Reading a Mixed-Charge Surface: Substitutions in a Minibinder for a Heme-Binding Protein

Our target is a heme-binding protein from Erysipelotrichales, and the site we look at poses an awkward chemical problem. Within one small footprint it offers greasy and aromatic side chains, a cluster of positive charges, a run of negative charges, and a loop whose backbone is open to hydrogen bonding. A binder has to answer all of these at once, and a side chain that suits one patch may sit badly a few residues away. Each effect on binding described here is a computed call, resting on how a structure prediction model rates the interface, and the structures are modelled too; nothing has been measured.

The target sequence: MVMAGDKMNEELITFSTFNHSDALDFGLRVIEIAKKEKLKPLRIRVSIDGDIVFQYLMDGKTSDLWLNRKENTVLKTKQSSMNVFNNQDFYKNIVDDENYAICGGGYPLIVANEFKGVFCISGLEHYEDHALIVRVLKEMKNR
The starting 85-residue minibinder: GLRRLSDETLADASPAVRRAVERFAGGRWDGFWLSERPRPDGRRYALRNPEDFIDIFIFESLDRRVADVRVWSPDDVREYRITVD

On the target, W66, F85 and I102 supply hydrophobic surface, R43, R69 and K70 supply positive charge, and D96, D97 and E98 supply negative charge. The starting binder lays its strands and their connecting loops across this area. In each round, substitutions are made in the best design to date, which I call the parent sequence.

1. The first round makes the substitution F53→E, in the binder's third strand. The new design is predicted to bind better, and E53 is carried forward. In the starting model, F53 rests against the target's W66, C103 and H126. Its glutamate replacement still touches W66, but also forms salt bridges with the target's R43 and K70 and a hydrogen bond to S122. The target's D129 is close enough to be an unfavorable negative neighbor. The likely reason for the gain is charge: a negative side chain suits a spot with two positive partners.

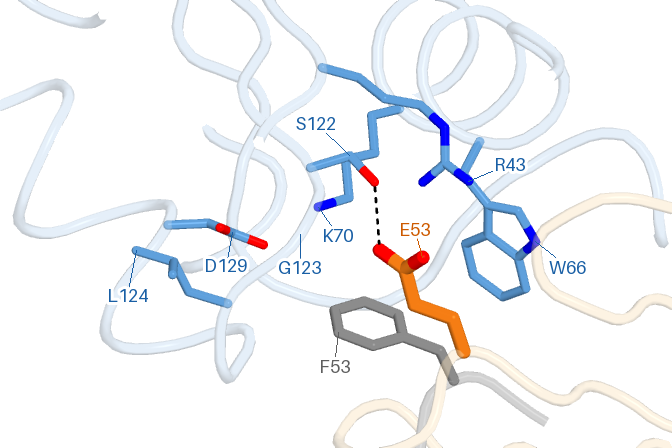
Close-up of F53→E, with the old side chain in gray, the new one in orange and the target's residues, including R43, W66, K70 and S122, in blue. Each close-up shows one of several predicted models, with close polar atoms joined by dashes; the description keeps to bonds found in a majority of the models.

2. Next come R48→H, in the second strand, and D75→E, in a loop. Together they are predicted to diminish binding, so the parent sequence stays. R48 hydrogen-bonds to the target's backbone at V95, D97 and Y100 and lies against I102, despite having the target's positive R69 nearby. H48 keeps only the V95 hydrogen bond, while touching V95 and I102. At the other position, E75 preserves D75's salt bridge to R43 and its hydrogen bond to T62. The loss may come from histidine's shorter reach, though the pair is not separated here.

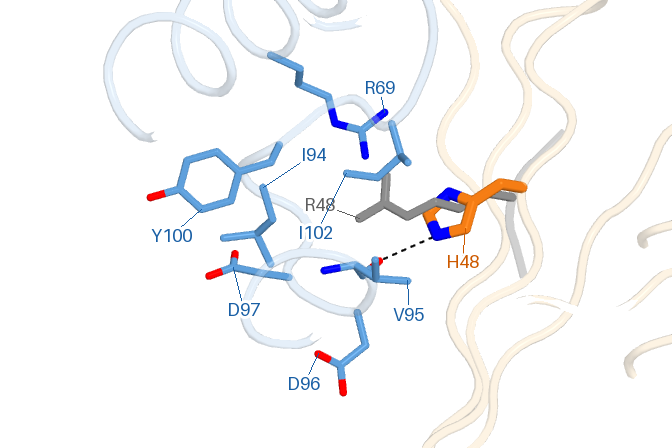
Close-up of R48→H, with the target's R69, V95, D97, Y100 and I102 among the residues drawn.

3. This round pairs R37→E, in the first strand, with R48→G. Predicted affinity falls sharply, and neither change is kept. In the parent sequence, R37 has a salt bridge with the target's D96 and a hydrogen bond to the backbone of K92, while R48 holds the loop backbone as before. With both replaced, the model no longer places these residues reliably, so new contacts cannot be read. One plausible factor is that E37 brings negative charge toward an acidic patch, but glycine also removes the whole R48 side chain, and the round cannot divide the blame.

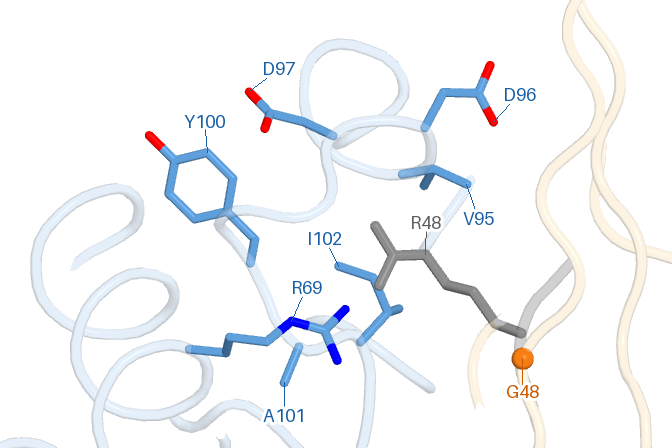
Close-up of R48→G, with the target's R69, V95, D97, Y100 and I102 among the residues drawn.

4. A single substitution follows, W72→D in the fourth strand. It is predicted to bind far worse, and the parent sequence is unchanged. W72 lies against the target's R69 and E98 and hydrogen-bonds to E98. For D72 the model gives no dependable placement. Aspartate is small and negative, so it probably gives up the broad aromatic contact and adds charge that the neighboring E98 would not welcome.

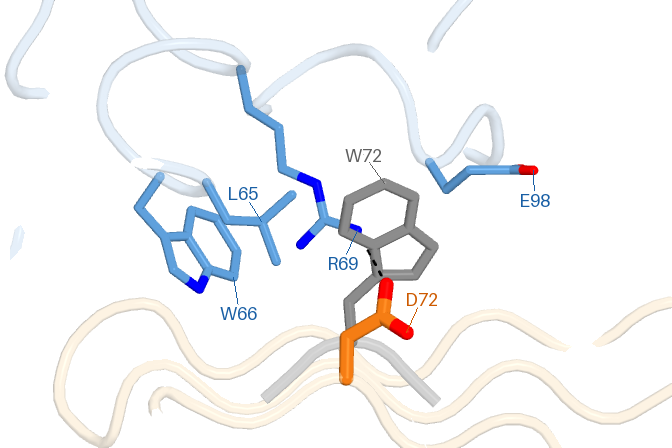
Close-up of W72→D, with the target's L65, W66, R69 and E98.

5. Here P74→Q, in a loop, is combined with D76→I, at the start of the fifth strand. The pair is predicted to bind worse and is set aside. P74 only grazes the target's R43, T62, S63 and W66, whereas Q74 hydrogen-bonds to R43. Residue 76 brushes L65 both before and after. W72 also picks up contact with L65. On paper the interface has gained, so these contacts do not explain the drop, and we cannot say which substitution causes it.

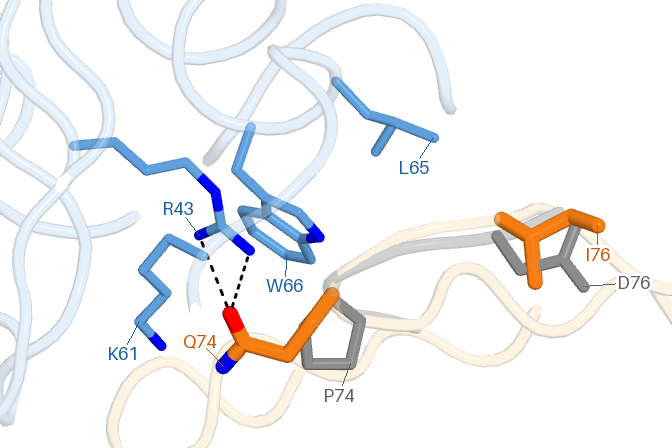
Close-up of P74→Q and D76→I, with the target's R43, K61, L65 and W66.

6. Now R37→A is tried together with W72→Y. Predicted affinity is essentially unchanged, and the parent sequence stays. A37 gives up the salt bridge to D96 and the hydrogen bond to K92's backbone, keeping only a slight touch on D96. Y72 retains W72's contacts with R69 and E98, including the hydrogen bond to E98, and adds L65. Tyrosine is aromatic and polar like tryptophan, which probably helps it stand in at this position. Whether it also offsets a cost from A37 is unknown.

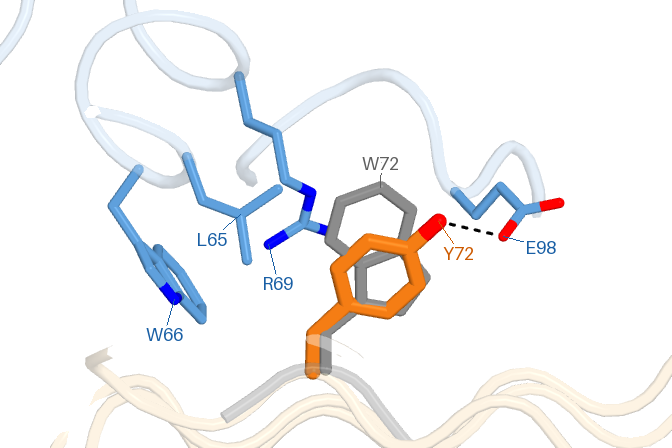
Close-up of W72→Y, with the target's L65, W66, R69 and E98.

7. We return to the second strand with R48→K, on its own. The prediction is a large loss of binding, and R48 remains. This is an informative comparison because the positive charge is preserved. K48 still hydrogen-bonds to the backbone of V95, but the hydrogen bonds at D97 and Y100 disappear, as does the contact with I102. Charge alone, it seems, is not what the position needs; arginine's larger head group can serve several partners at once.

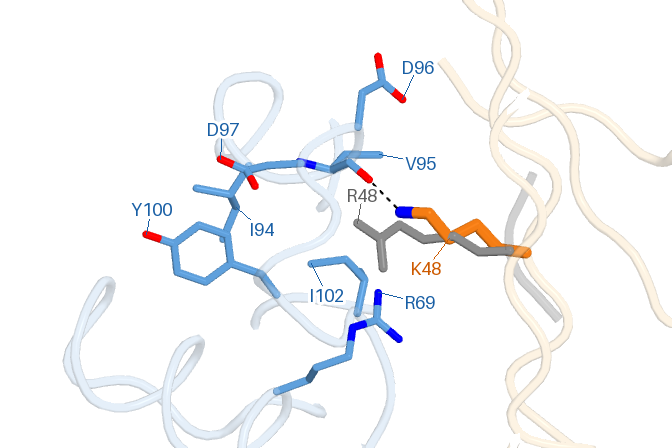
Close-up of R48→K, with the target's R69, V95, D97, Y100 and I102 among the residues drawn.

8. The same position receives the opposite charge in R48→E, again alone. Binding is predicted to be far weaker, and the substitution is dropped. R48's hydrogen bonds to the target's backbone have no readable replacement, since the model does not settle on a trustworthy arrangement for E48. A negative side chain is likely a poor fit beside D96 and D97, even though R69 is also in the area.

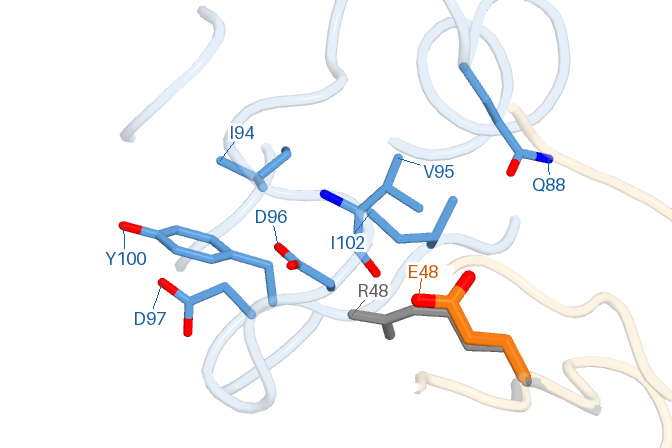
Close-up of R48→E, the variant laid onto the earlier design's pose, with the target's V95, D96, D97, Y100 and I102 among the residues drawn.

9. P50→A, in a loop, and W72→L make up this round. The combination is predicted to diminish binding, and the parent sequence is retained. A50 touches the same target residues as P50 does: F85, C103 and H126. L72 still lies against R69 and gains L65, but loses both the contact and the hydrogen bond with E98. Nearby, the binder's W33 lets go of F85. Leucine cannot hydrogen-bond through its side chain, which may account for part of the loss, though P50→A could contribute too.

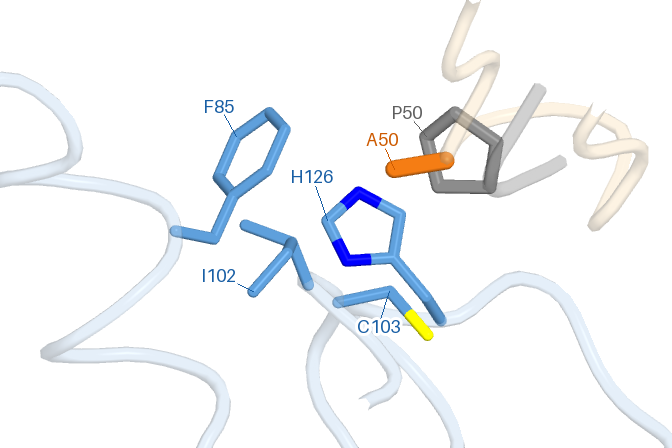
Close-up of P50→A, with the target's F85, I102, C103 and H126.

10. This round joins R37→Q to R48→T. It is predicted to bind far worse, and both arginines stay. Q37 merely skims K92 and D96, where R37 has its salt bridge and hydrogen bond. T48 makes no lasting contact with the target at all, and a new touch between W72 and L65 does not make up for it. Threonine is probably too short to replace arginine at 48, but the share owed to Q37 cannot be separated.

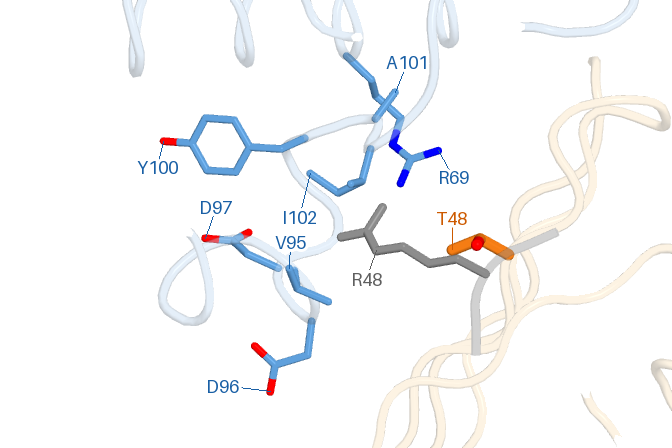
Close-up of R48→T, with the target's R69, V95, D97, Y100 and I102 among the residues drawn.

11. The third strand is revisited with E53→G, a lone substitution. Predicted affinity falls, and E53 is kept. The glutamate's salt bridges to R43 and K70 and its hydrogen bond to S122 vanish, leaving G53 with a faint touch on W66. Several neighboring contacts go as well: W33 with F85, P50 with C103, and D55 with W66. Glycine has no side chain to answer the positive charges here, which likely explains much of the drop.

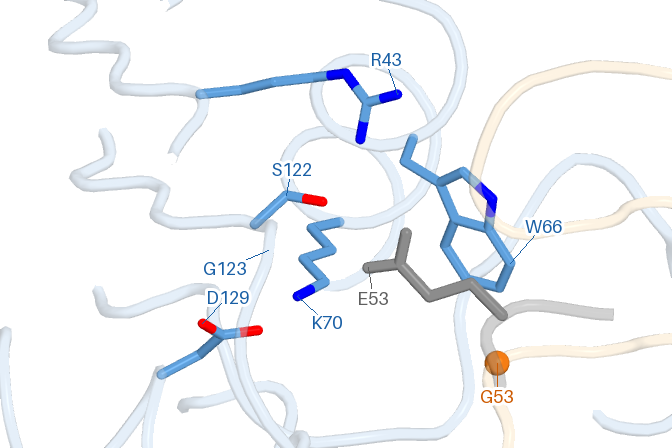
Close-up of E53→G, with the target's R43, W66, K70 and S122 among the residues drawn.

12. R48→E reappears, this time with R70→Y in the fourth strand. Together they are predicted to bind far worse, and the parent sequence holds. R70 normally forms a salt bridge with the target's E98; in this variant neither new residue is placed with confidence. Because R48→E is just as clearly harmful by itself, it may be enough to explain the result. The round therefore says little about tyrosine at 70.

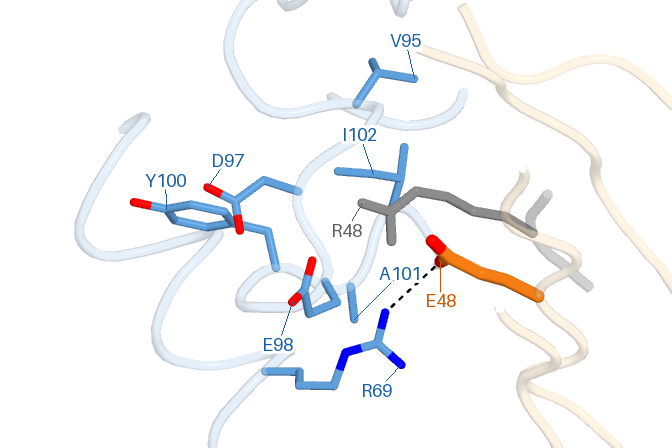
Close-up of R48→E, with the target's R69, V95, D97, E98, Y100 and I102 among the residues drawn.

13. Two substitutions come together here: E51→N, in a loop, and V77→E, in the fifth strand. Binding is predicted to stay about level, and neither is adopted. E51 lies against the target's E125, an uneasy pairing of negative charges. N51 keeps that contact without the charge and hydrogen-bonds to the backbone of H126. Residue 77 just brushes L65 in either form. Elsewhere, W72 gains L65 while E53 loses its salt bridge to K70. These gains and losses may roughly cancel.

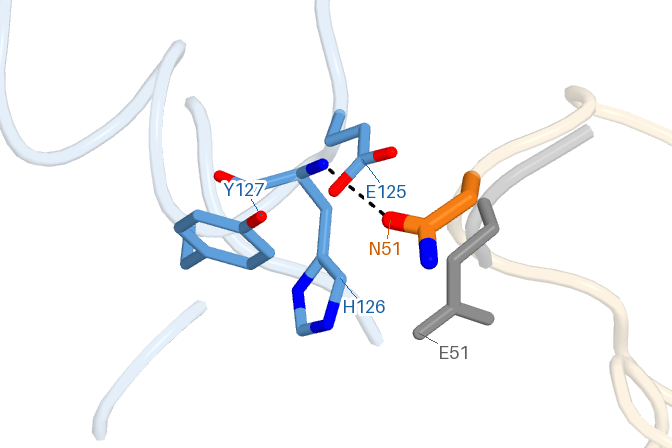
Close-up of E51→N, with the target's E125, H126 and Y127.

14. The loop position changes again in E51→M, alongside S73→L in the fourth strand. This design is predicted to bind better, and M51 and L73 join the parent sequence. M51 rests against E125 and now also Y127. Residue 73 hydrogen-bonds to W66 through its own backbone, and does so with either side chain. R44 gains a hydrogen bond to D96's backbone, while D75 loses its salt bridge to R43. An uncharged, greasy side chain plausibly suits Y127 and avoids E125's charge, but the credit is shared for now.

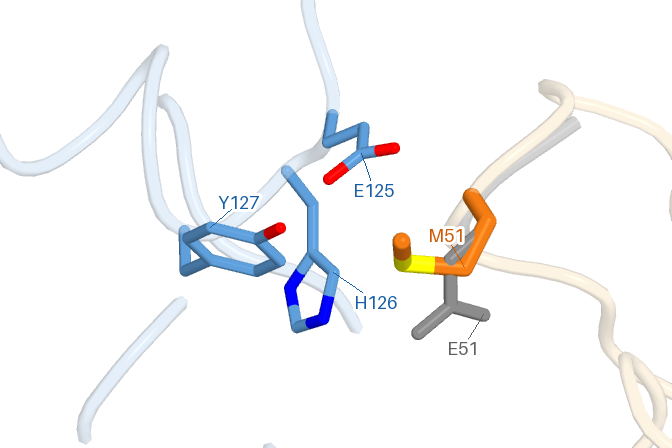
Close-up of E51→M, with the target's E125, H126 and Y127.

15. R44→K, in the second strand, is tested alone. It is predicted to make no real difference, and the parent sequence keeps R44. Both side chains lie against the target's D96 and hydrogen-bond to its backbone. The exchange preserves positive charge as well as these contacts, so a level result is unsurprising.

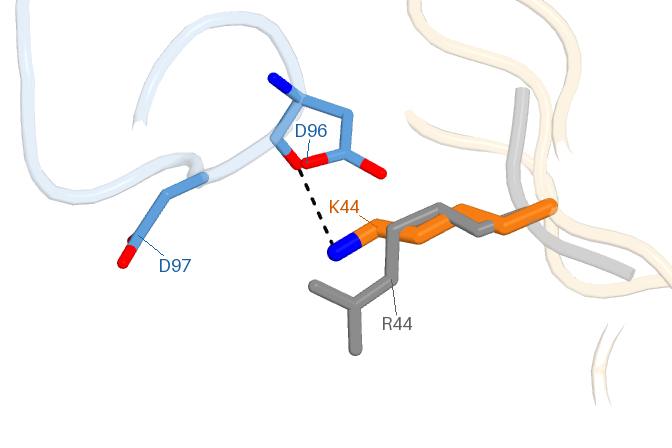
Close-up of R44→K, with the target's D96 and D97.

16. The same R44→K is now accompanied by G31→L, in a loop. Predicted affinity rises, and both L31 and K44 are carried forward. K44 again reproduces R44's contacts with D96. Neither G31 nor L31 has a lasting contact with the target. Since K44 alone is neutral in this same background, the gain depends on L31, acting by itself or with K44. The contacts do not show how.

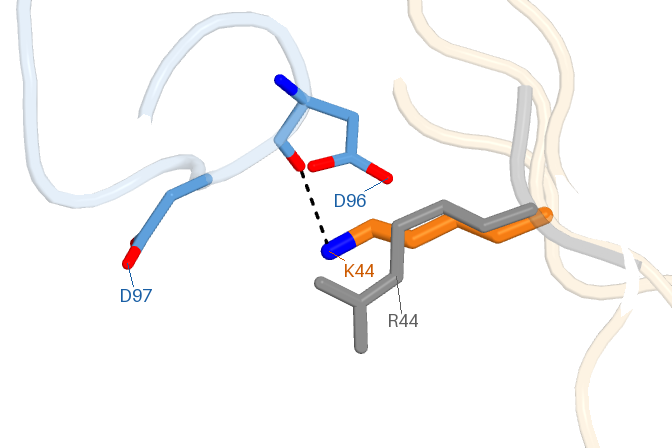
Close-up of R44→K, with the target's D96 and D97.

17. In the fourth strand, V66→T is made with L73→S. The pair is predicted to leave binding about where it was, and the parent sequence is unchanged. Residue 66 of the binder does not engage the target in either form. S73 keeps the backbone hydrogen bond to W66, and D75 regains its salt bridge to R43. With the hydrogen bond at 73 coming from the backbone, the side chain there may matter little.

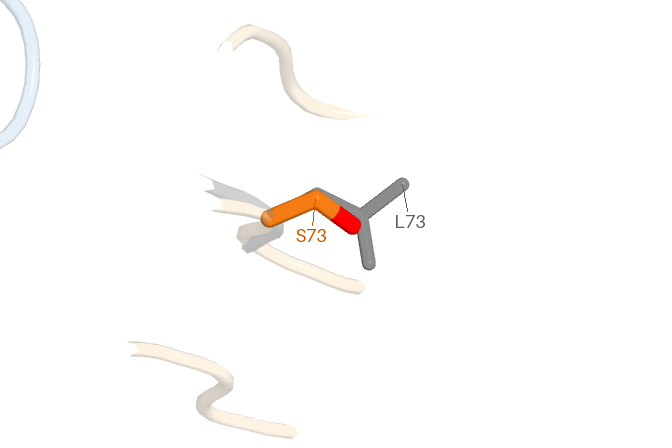
Close-up of L73→S, where no target residue is close enough to be drawn.

18. R48→S is combined with F57→I, in the third strand. The two are predicted to bind worse and are not kept. S48 loses the hydrogen bonds to the loop backbone and only grazes I102. F57 sits against the target's D97 and E98, whereas I57 has just a slight touch on E98. Serine's small size probably leaves the loop unanswered, although the loss at 57 may add to the damage.

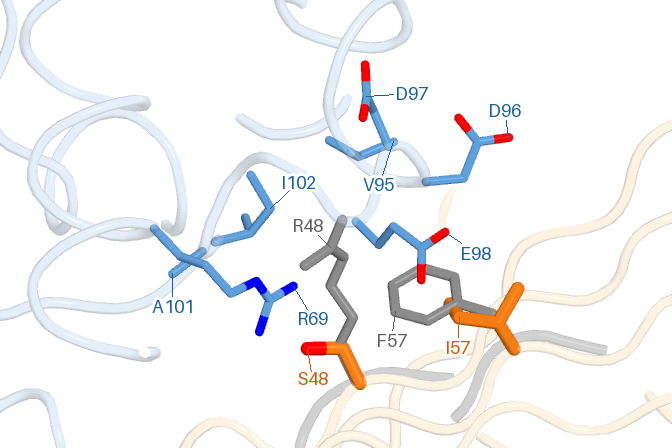
Close-up of R48→S and F57→I, with the target's R69, V95, D97, E98 and I102 among the residues drawn.

19. L73→S is examined by itself. Predicted affinity stays about the same, and L73 is retained. The backbone hydrogen bond to W66 survives, while D75 gains a salt bridge to R43 and a backbone hydrogen bond to S63. Even these additions bring no clear benefit. The result suggests that L73 contributes little in this background, and so that M51 probably accounts for much of the earlier shared gain.

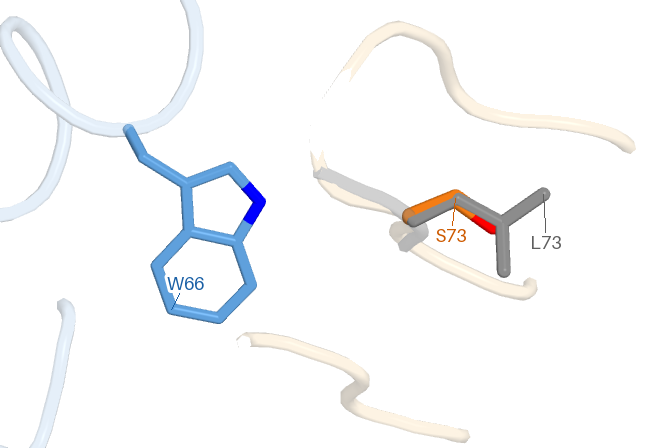
Close-up of L73→S, with the target's W66.

The best design overall is the parent sequence that enters this last round. It carries G31→L, R44→K, E51→M, F53→E and S73→L, and is predicted to bind far better than the starting design.

The final binder sequence: GLRRLSDETLADASPAVRRAVERFAGGRWDLFWLSERPRPDGRKYALRNPMDEIDIFIFESLDRRVADVRVWLPDDVREYRITVD

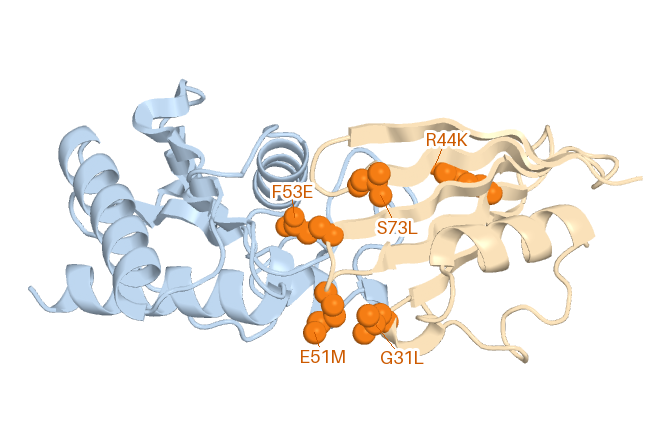
The whole final complex, with the target in pale blue, the binder in pale orange and the side chains that differ from the start as orange spheres.

So what does this target want from a binder? Above all, the predictions favor arginine at 48, where it can reach the backbone of V95, D97 and Y100 and touch I102. Every replacement tried there comes with a loss, and lysine and glutamate fail on their own, so neither positive charge alone nor a negative side chain is enough. At 53, facing R43 and K70, they favor glutamate over both phenylalanine and glycine.

Position 72 appears to want a large aromatic side chain that can also hydrogen-bond to E98. Aspartate is clearly poor there; tyrosine looks tolerable and leucine doubtful, but those two were tried only in company. At 51, beside E125 and Y127, an uncharged, greasy methionine looks favorable, though it was never tested alone. Position 44 accepts either arginine or lysine against D96, and 73 accepts serine or leucine because its contact comes from the backbone. Leucine at 31 seems to help for reasons the contacts leave open.

Some questions remain. The value of R37's salt bridge to D96 is unsettled, because every change there came with another. The same caution applies to F57 and R70, which face the acidic stretch. The broad advice is to match charge locally, placing negative side chains by R43 and K70 and positive ones by D96 and E98, to keep the arginine that grips the loop backbone, and to avoid trimming these contact positions to small residues.